Researcher: A tyrosine in a short helix near the target's C-terminus stands out at this site. The target is a thioredoxin domain-containing protein from Gammaproteobacteria, and the binder is a helical minibinder.

Target sequence: MNNATHSRGTTNHGKFLDEEININLNNQDEHWALLQVLPIECDLKCQDNTYMLRQVNTLLGKNMDRVQRYILFNRSYENQYQYLNNYPKVIVLDKPETLYNKLSKMDDGIFIVDPFGKIILGYNQNFEAKGLLKDLKKLLKYSKI

Starting binder: MADEERDERGQEVFRRLYREAREDPEFSRKGRRIWKAYLEIEDEADAARFRRLVEEFAEAMSAKGFDPEVIAALVEAYREVADEVLAEE

Predicted complex (target, then binder):
Amino acid sequence: MNNATHSRGTTNHGKFLDEEININLNNQDEHWALLQVLPIECDLKCQDNTYMLRQVNTLLGKNMDRVQRYILFNRSYENQYQYLNNYPKVIVLDKPETLYNKLSKMDDGIFIVDPFGKIILGYNQNFEAKGLLKDLKKLLKYSKI
Amino acid sequence: MADEERDERGQEVFRRLYREAREDPEFSRKGRRIWKAYLEIEDEADAARFRRLVEEFAEAMSAKGFDPEVIAALVEAYREVADEVLAEE
């Protein structure tokens, strides 16, 4: 429902997903998540988004530990993602290729995921980090987890 | 120890809410409608819509056997959260 009279703009930042997509997060995750799904060729913009998501996590301050960063990529191309060595706190997900194929077909490559694996919001590669941070802060304020 | 006391009871309610949503798609859909309405709050009309969805969710929680006192506390807390979001505009 597009409403041209309201600002969709700079503070309206993630796309709420209509389809419920569940990813199984590791172990005893009672953490929110920032998920980046990598294309087969992760160019400089893609890599910059990995950096920007770290900055978002850091800007949460005392809430930083409530959010874990994850990356999902096509396992057949693992050798193409050596830059991830610069991000030791990011967890690479080990998930079926069917999940990767589903998510990689979406225009969004970045997601906010709730503590039990449901994707809440999606963001394309040109997302504004400030807007994502605002969305995430609102979600963290609402949830007791 | 003090950090863990901060809201352990609220955390337990949310763990149950998230667990129930994982196992029941209809309950999950109701919770997702609340998330969407909450994220879309920009004015009082939006906040009123959010509060109505919270009331409907309270009924779903009752059907799941949540303690009425817990439900009432959650509804009140969400009314306050909506006011806080509006104040931040």

Modeller: That is target Tyr142, bordered by binder helices 1 to 4. All the structures and outcomes here are computed predictions, with nothing measured experimentally.

Researcher: Would replacing binder Tyr78 with Phe be preferred over the starting design?

Modeller: No, the starting design is predicted to bind better. Tyr78, on helix 4, rests against target Tyr142 and hydrogen-bonds to it. Phe keeps the ring contact but lacks the hydroxyl. Binder Val85 gains contact with target Lys138, yet the lost bond seems to matter more in this design.

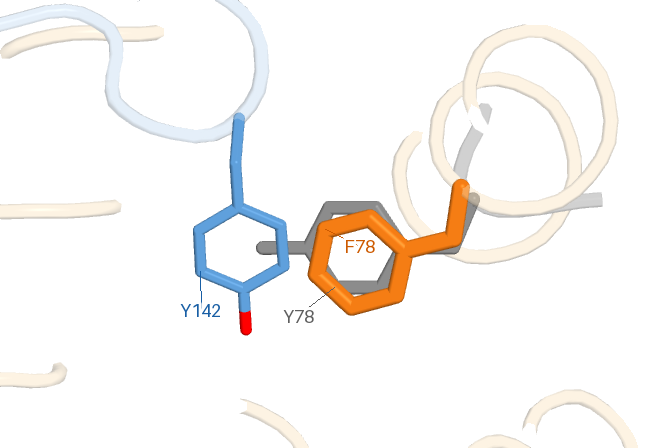
Tyr78 to Phe beside target Tyr142, with the old side chain gray, the new one orange and target residues blue. These views use one predicted model apiece and draw its polar contacts as dashes; some don't hold up in repeat predictions, and the text doesn't count them.

Researcher: Does Phe14 to Glu, on helix 1, give tighter binding?

Modeller: Yes, predicted binding is tighter, and this becomes the running best. Phe lies along the target's end, from Tyr142 to Ile145. Glu gives up Tyr142 but hydrogen-bonds to Ser143 and the Lys144 backbone. Binder Gln11 also gains a bond to that backbone, while binder Tyr18 loses its bond to Ser143. The tail's polar groups probably suit a carboxylate better than a ring.

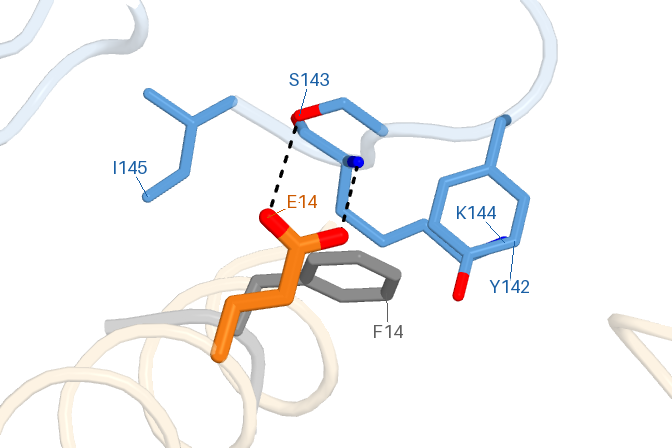
Phe14 to Glu with target Tyr142, Ser143, Lys144 and Ile145.

Researcher: Is binding impaired by Val81 to Leu, on helix 4?

Modeller: No, it is preserved in the prediction. Val touches target Lys141, and the longer Leu also reaches Tyr142. The extra contact brings no clear benefit, so Val stays.

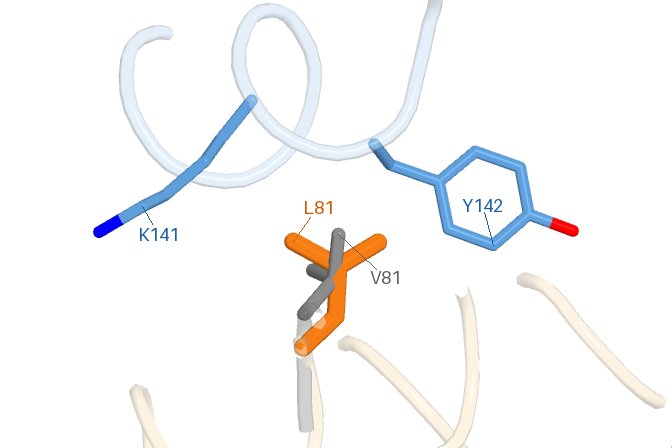
Val81 to Leu with target Lys141 and Tyr142.

Researcher: Does Trp35 to Leu, on helix 2, make a weaker binder?

Modeller: No, a far stronger one is predicted, and it joins Glu14 in the running best. Trp contacts target Trp32, Leu139 and Tyr142, whereas Leu settles against Phe16, Ile120 and Tyr142. A smaller, flexible hydrocarbon may fit this hydrophobic patch better than a broad, rigid ring. The gain comes even though binder Tyr78 loses its hydrogen bond to Tyr142.

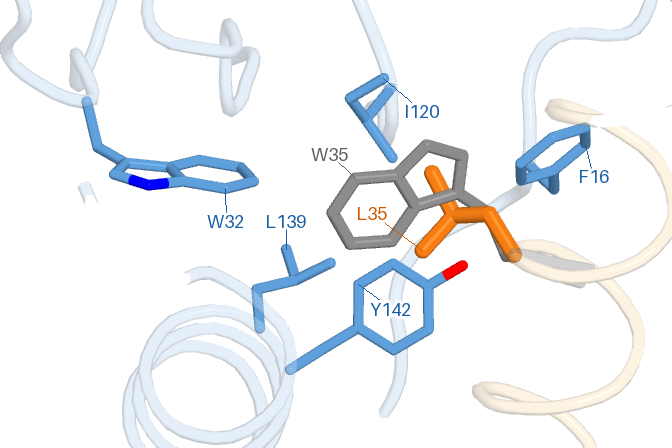
Trp35 to Leu with target Phe16, Trp32, Ile120, Leu139 and Tyr142.

Researcher: Would Glu89 to Gln, at the binder's C-terminus, be preferred?

Modeller: No, neither is predicted to bind better. Glu only grazes target Lys134, and Gln finds no lasting partner, so the charge seems dispensable. Glu stays.

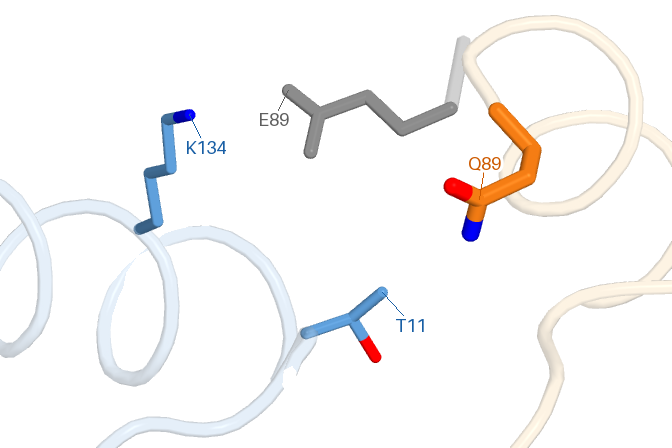
Glu89 to Gln with target Thr11 and Lys134.

Researcher: With Leu35 in place, does changing Glu14 back to Phe tighten binding?

Modeller: No, modelled binding is weaker. The ring regains target Tyr142 but cannot make the hydrogen bonds to Ser143 and the Lys144 backbone. Glu is thus favored with either Trp or Leu at binder position 35, which supports a role for those bonds.

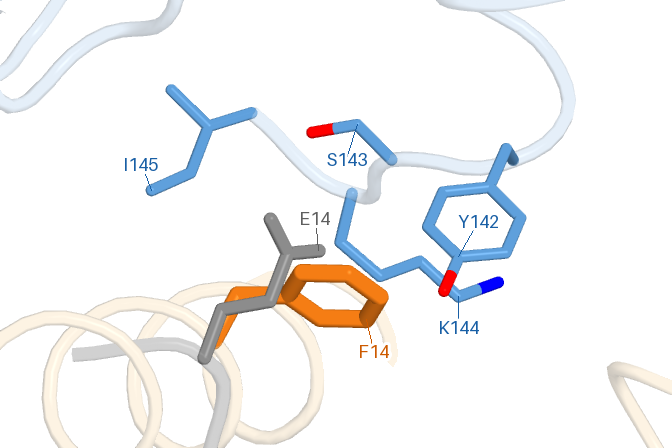
Glu14 to Phe with target Tyr142, Ser143, Lys144 and Ile145.

Researcher: Does binding suffer with Asp7 to Glu, on helix 1?

Modeller: No, it is expected to hold steady. Asp just brushes target Lys144, and Glu, despite its longer reach, makes no persistent contact. Asp stays.

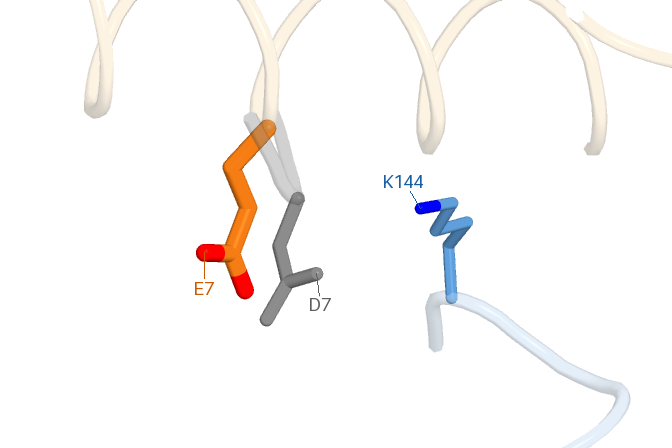
Asp7 to Glu near target Lys144.

Researcher: Does Leu35 to Glu weaken the binder?

Modeller: Yes, the prediction is weaker. Glu keeps target Ile120 and Tyr142 and touches Leu139, but loses Phe16. A charge among these largely nonpolar side chains probably sheds water without gaining a compensating partner.

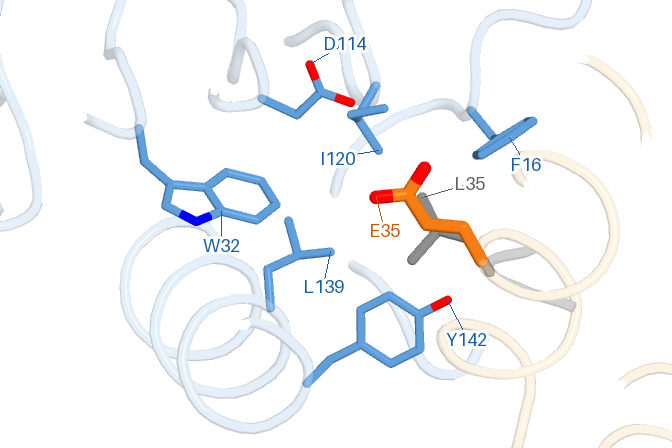
Leu35 to Glu with target Phe16, Trp32, Asp114, Ile120, Leu139 and Tyr142.

Researcher: Would Leu35 to Val be favored over the running best?

Modeller: No, their predicted binding is about equal, so Leu stays. The shorter Val keeps target Tyr142 but loses Phe16 and Ile120. Gains elsewhere may compensate: binder Ile34 touches Tyr142, binder Tyr78 bonds to it again, and binder Asp46 forms a salt bridge with target Arg8.

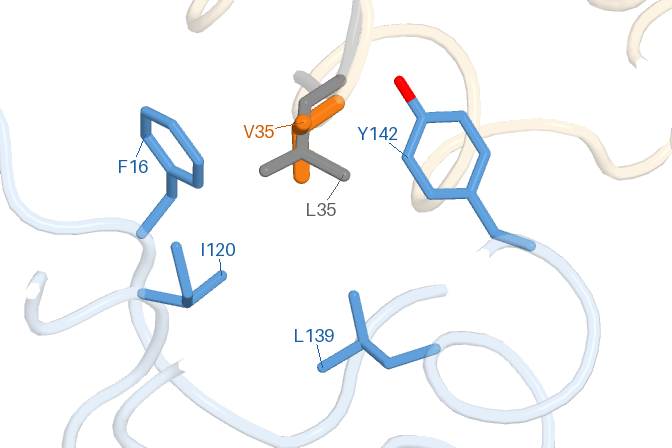
Leu35 to Val with target Phe16, Ile120, Leu139 and Tyr142.

Researcher: Does the Tyr78 to Gln variant bind more tightly?

Modeller: No, computed binding is essentially unchanged, and Tyr stays. Both side chains simply lean on target Tyr142. The running best already lacks the hydrogen bond here, which may be why Gln is tolerated now although Phe is costly in the starting design.

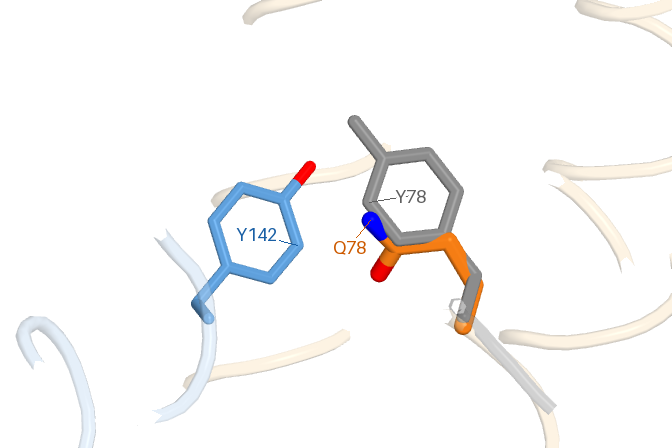
Tyr78 to Gln beside target Tyr142.

Researcher: Is binding impaired by Lys36 to Gln, on helix 2?

Modeller: No, it is predicted to be preserved. Gln keeps the contact with target Phe16 but drops the salt bridge to Asp18, which apparently contributes little. Lys stays.

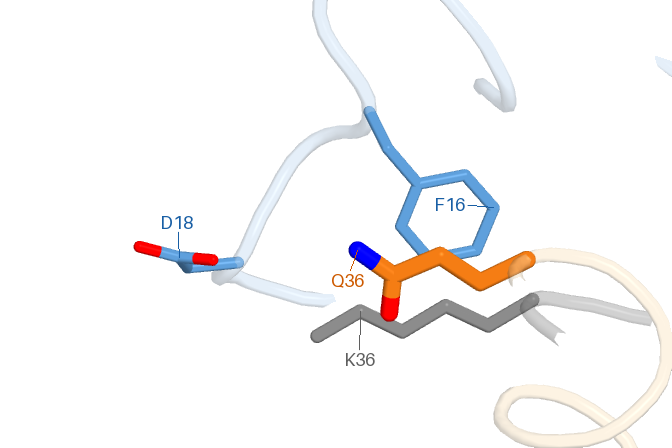
Lys36 to Gln with target Phe16 and Asp18.

Researcher: Does Leu35 to Ala make a weaker binder?

Modeller: Yes, weaker in the prediction. Like Val, Ala touches only target Tyr142, losing Phe16 and Ile120, but it lacks the gains that accompany Val. A lone methyl group probably leaves too much of the patch uncovered.

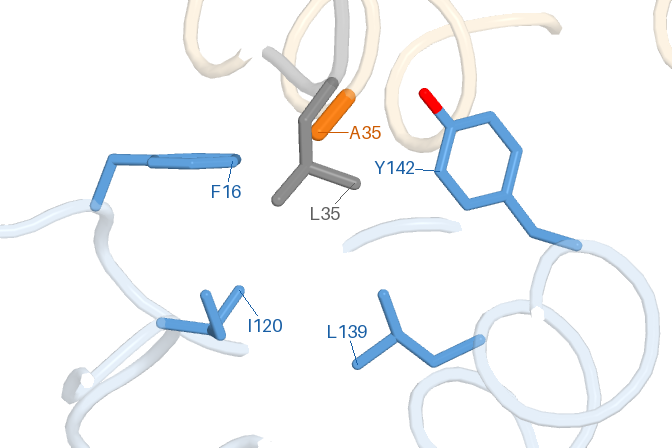
Leu35 to Ala with target Phe16, Ile120, Leu139 and Tyr142.

Researcher: Would Glu84 to Asn, on helix 4, be preferred?

Modeller: No, the prediction favors neither, so Glu stays. Its salt bridge to target Lys141 in the starting design is only a faint contact in the running best. Asn makes no stable contact, but there seems little to lose.

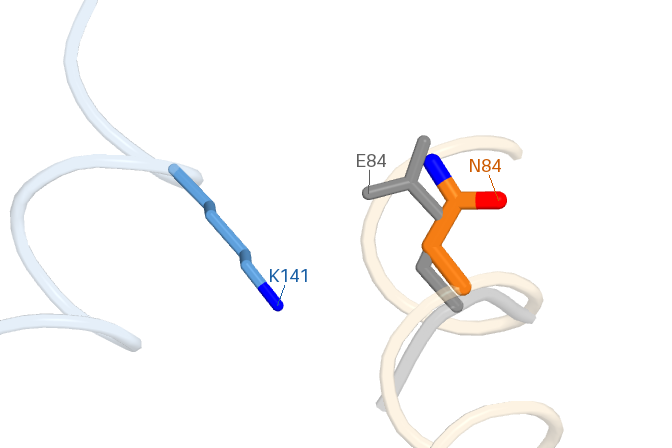
Glu84 to Asn near target Lys141.

Researcher: Does Glu89 to Asp tighten binding?

Modeller: No, predicted binding is much the same. Asp keeps the charge but loses the marginal contact with target Lys134. As with Gln, the binder's tip appears unimportant, and Glu stays.

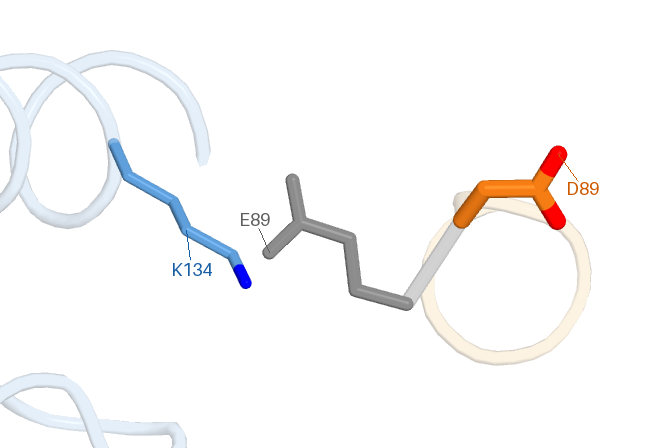
Glu89 to Asp near target Lys134.

Researcher: Is binding harmed by Phe50 to His, on helix 3?

Modeller: No, modelled binding is maintained. His keeps a ring against target Tyr142 and adds a hydrogen bond to it, while binder Ile41 loses a backbone bond to target Lys138. These changes may offset each other. Phe stays.

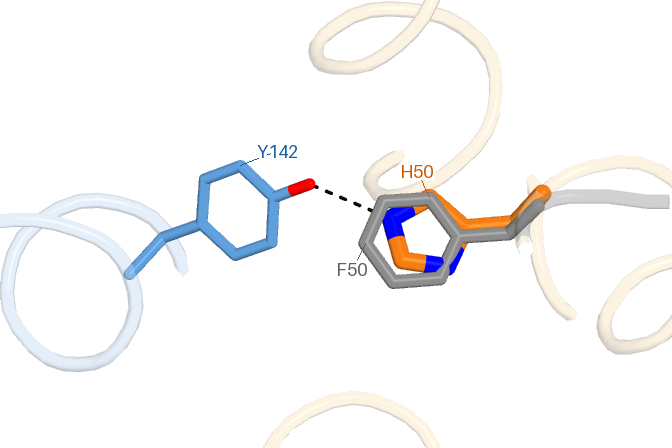
Phe50 to His beside target Tyr142.

Researcher: Does Leu39 to Phe, on helix 2, weaken the binder?

Modeller: Yes, it is predicted to be weaker. Leu nestles against target Phe16, Leu121 and Leu139, and its backbone bonds to Lys138. Phe keeps all this and also presses on Asn12, Asp135 and Lys138, while binder Ile41 loses its backbone bond. The ring may be too bulky, spilling toward polar neighbors, so more contact need not mean a better fit.

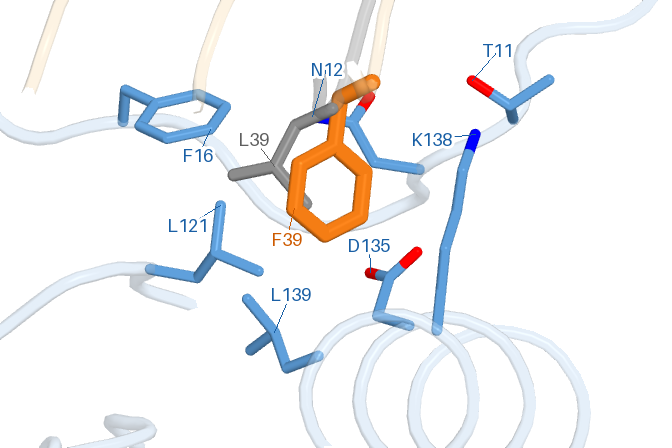
Leu39 to Phe with target Thr11, Asn12, Phe16, Leu121, Asp135, Lys138 and Leu139.

Researcher: Would Leu39 to Ile be preferred over the running best?

Modeller: No, neither is expected to bind better, and Leu stays. Ile keeps the same hydrophobic partners and the backbone bond to target Lys138. Similar size and chemistry seem to suffice, despite the different branching.

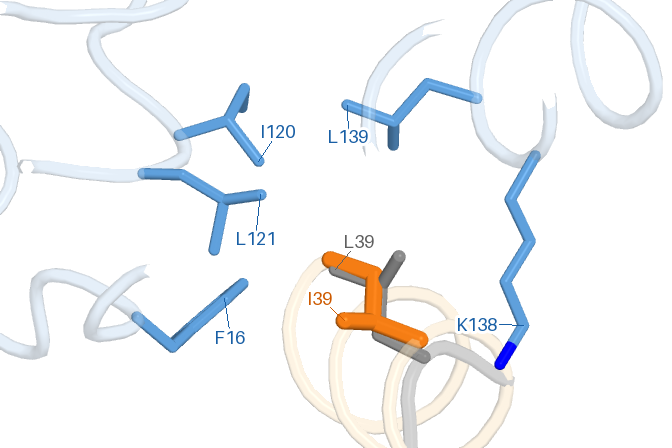
Leu39 to Ile with target Phe16, Ile120, Leu121, Lys138 and Leu139.

Researcher: Does Tyr18 to Met, on helix 1, give tighter binding?

Modeller: No, predicted binding is far weaker. Tyr lies against target Phe116 and Lys118, while Met keeps only Phe116. Losing Lys118 hardly explains this, since the Gln89 candidate loses it harmlessly. However, binder Gln11 also lets go of target Lys144 and Ile145, and Ile145 now meets helix 4. The aromatic ring may help hold helix 1 and the target's tail in position.

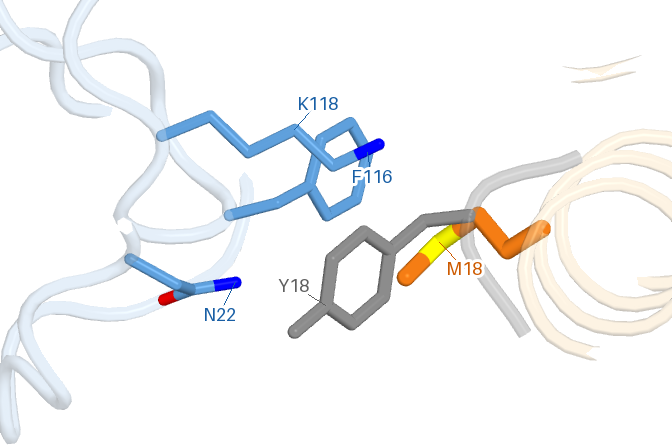
Tyr18 to Met with target Asn22, Phe116 and Lys118.

Researcher: Which candidate is best overall?

Modeller: The one carrying Phe14 to Glu and Trp35 to Leu. It is predicted to bind far better than the starting design, with a confidently modelled interface.

Final binder: MADEERDERGQEVERRLYREAREDPEFSRKGRRILKAYLEIEDEADAARFRRLVEEFAEAMSAKGFDPEVIAALVEAYREVADEVLAEE

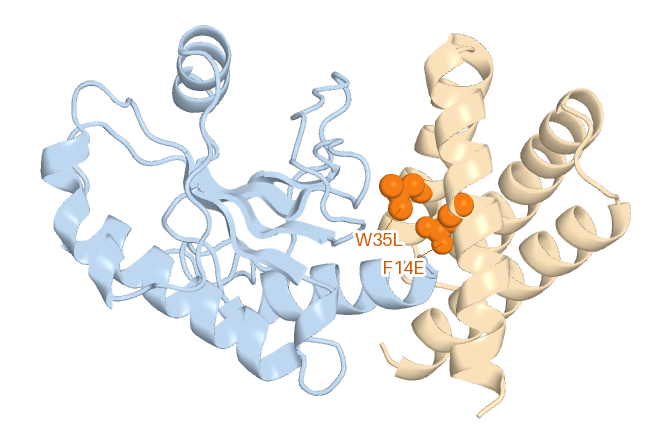
The final complex, with the target pale blue, the binder pale orange and the side chains that differ from the start as orange spheres.

Researcher: What does this target want from a binder?

Modeller: The predictions favor medium-sized aliphatic side chains on helix 2, against the hydrophobic patch formed by target Phe16, Ile120, Leu121, Leu139 and Tyr142. That means Leu or Val at binder position 35, and Leu or Ile at 39. On helix 1, they favor Glu14 for hydrogen bonds to the target's tail, and Tyr18 against target Phe116.

Binder positions 50, 78 and 81, around target Tyr142 and Lys141, accept some variation, although the hydroxyl of Tyr78 seems useful in the starting design, where it makes a bond. The replacements at 7, 36, 84 and 89 change little. The choices that the predictions disfavor are Trp, Glu or Ala at 35, Phe at 14 or 39, and especially Met in place of Tyr18.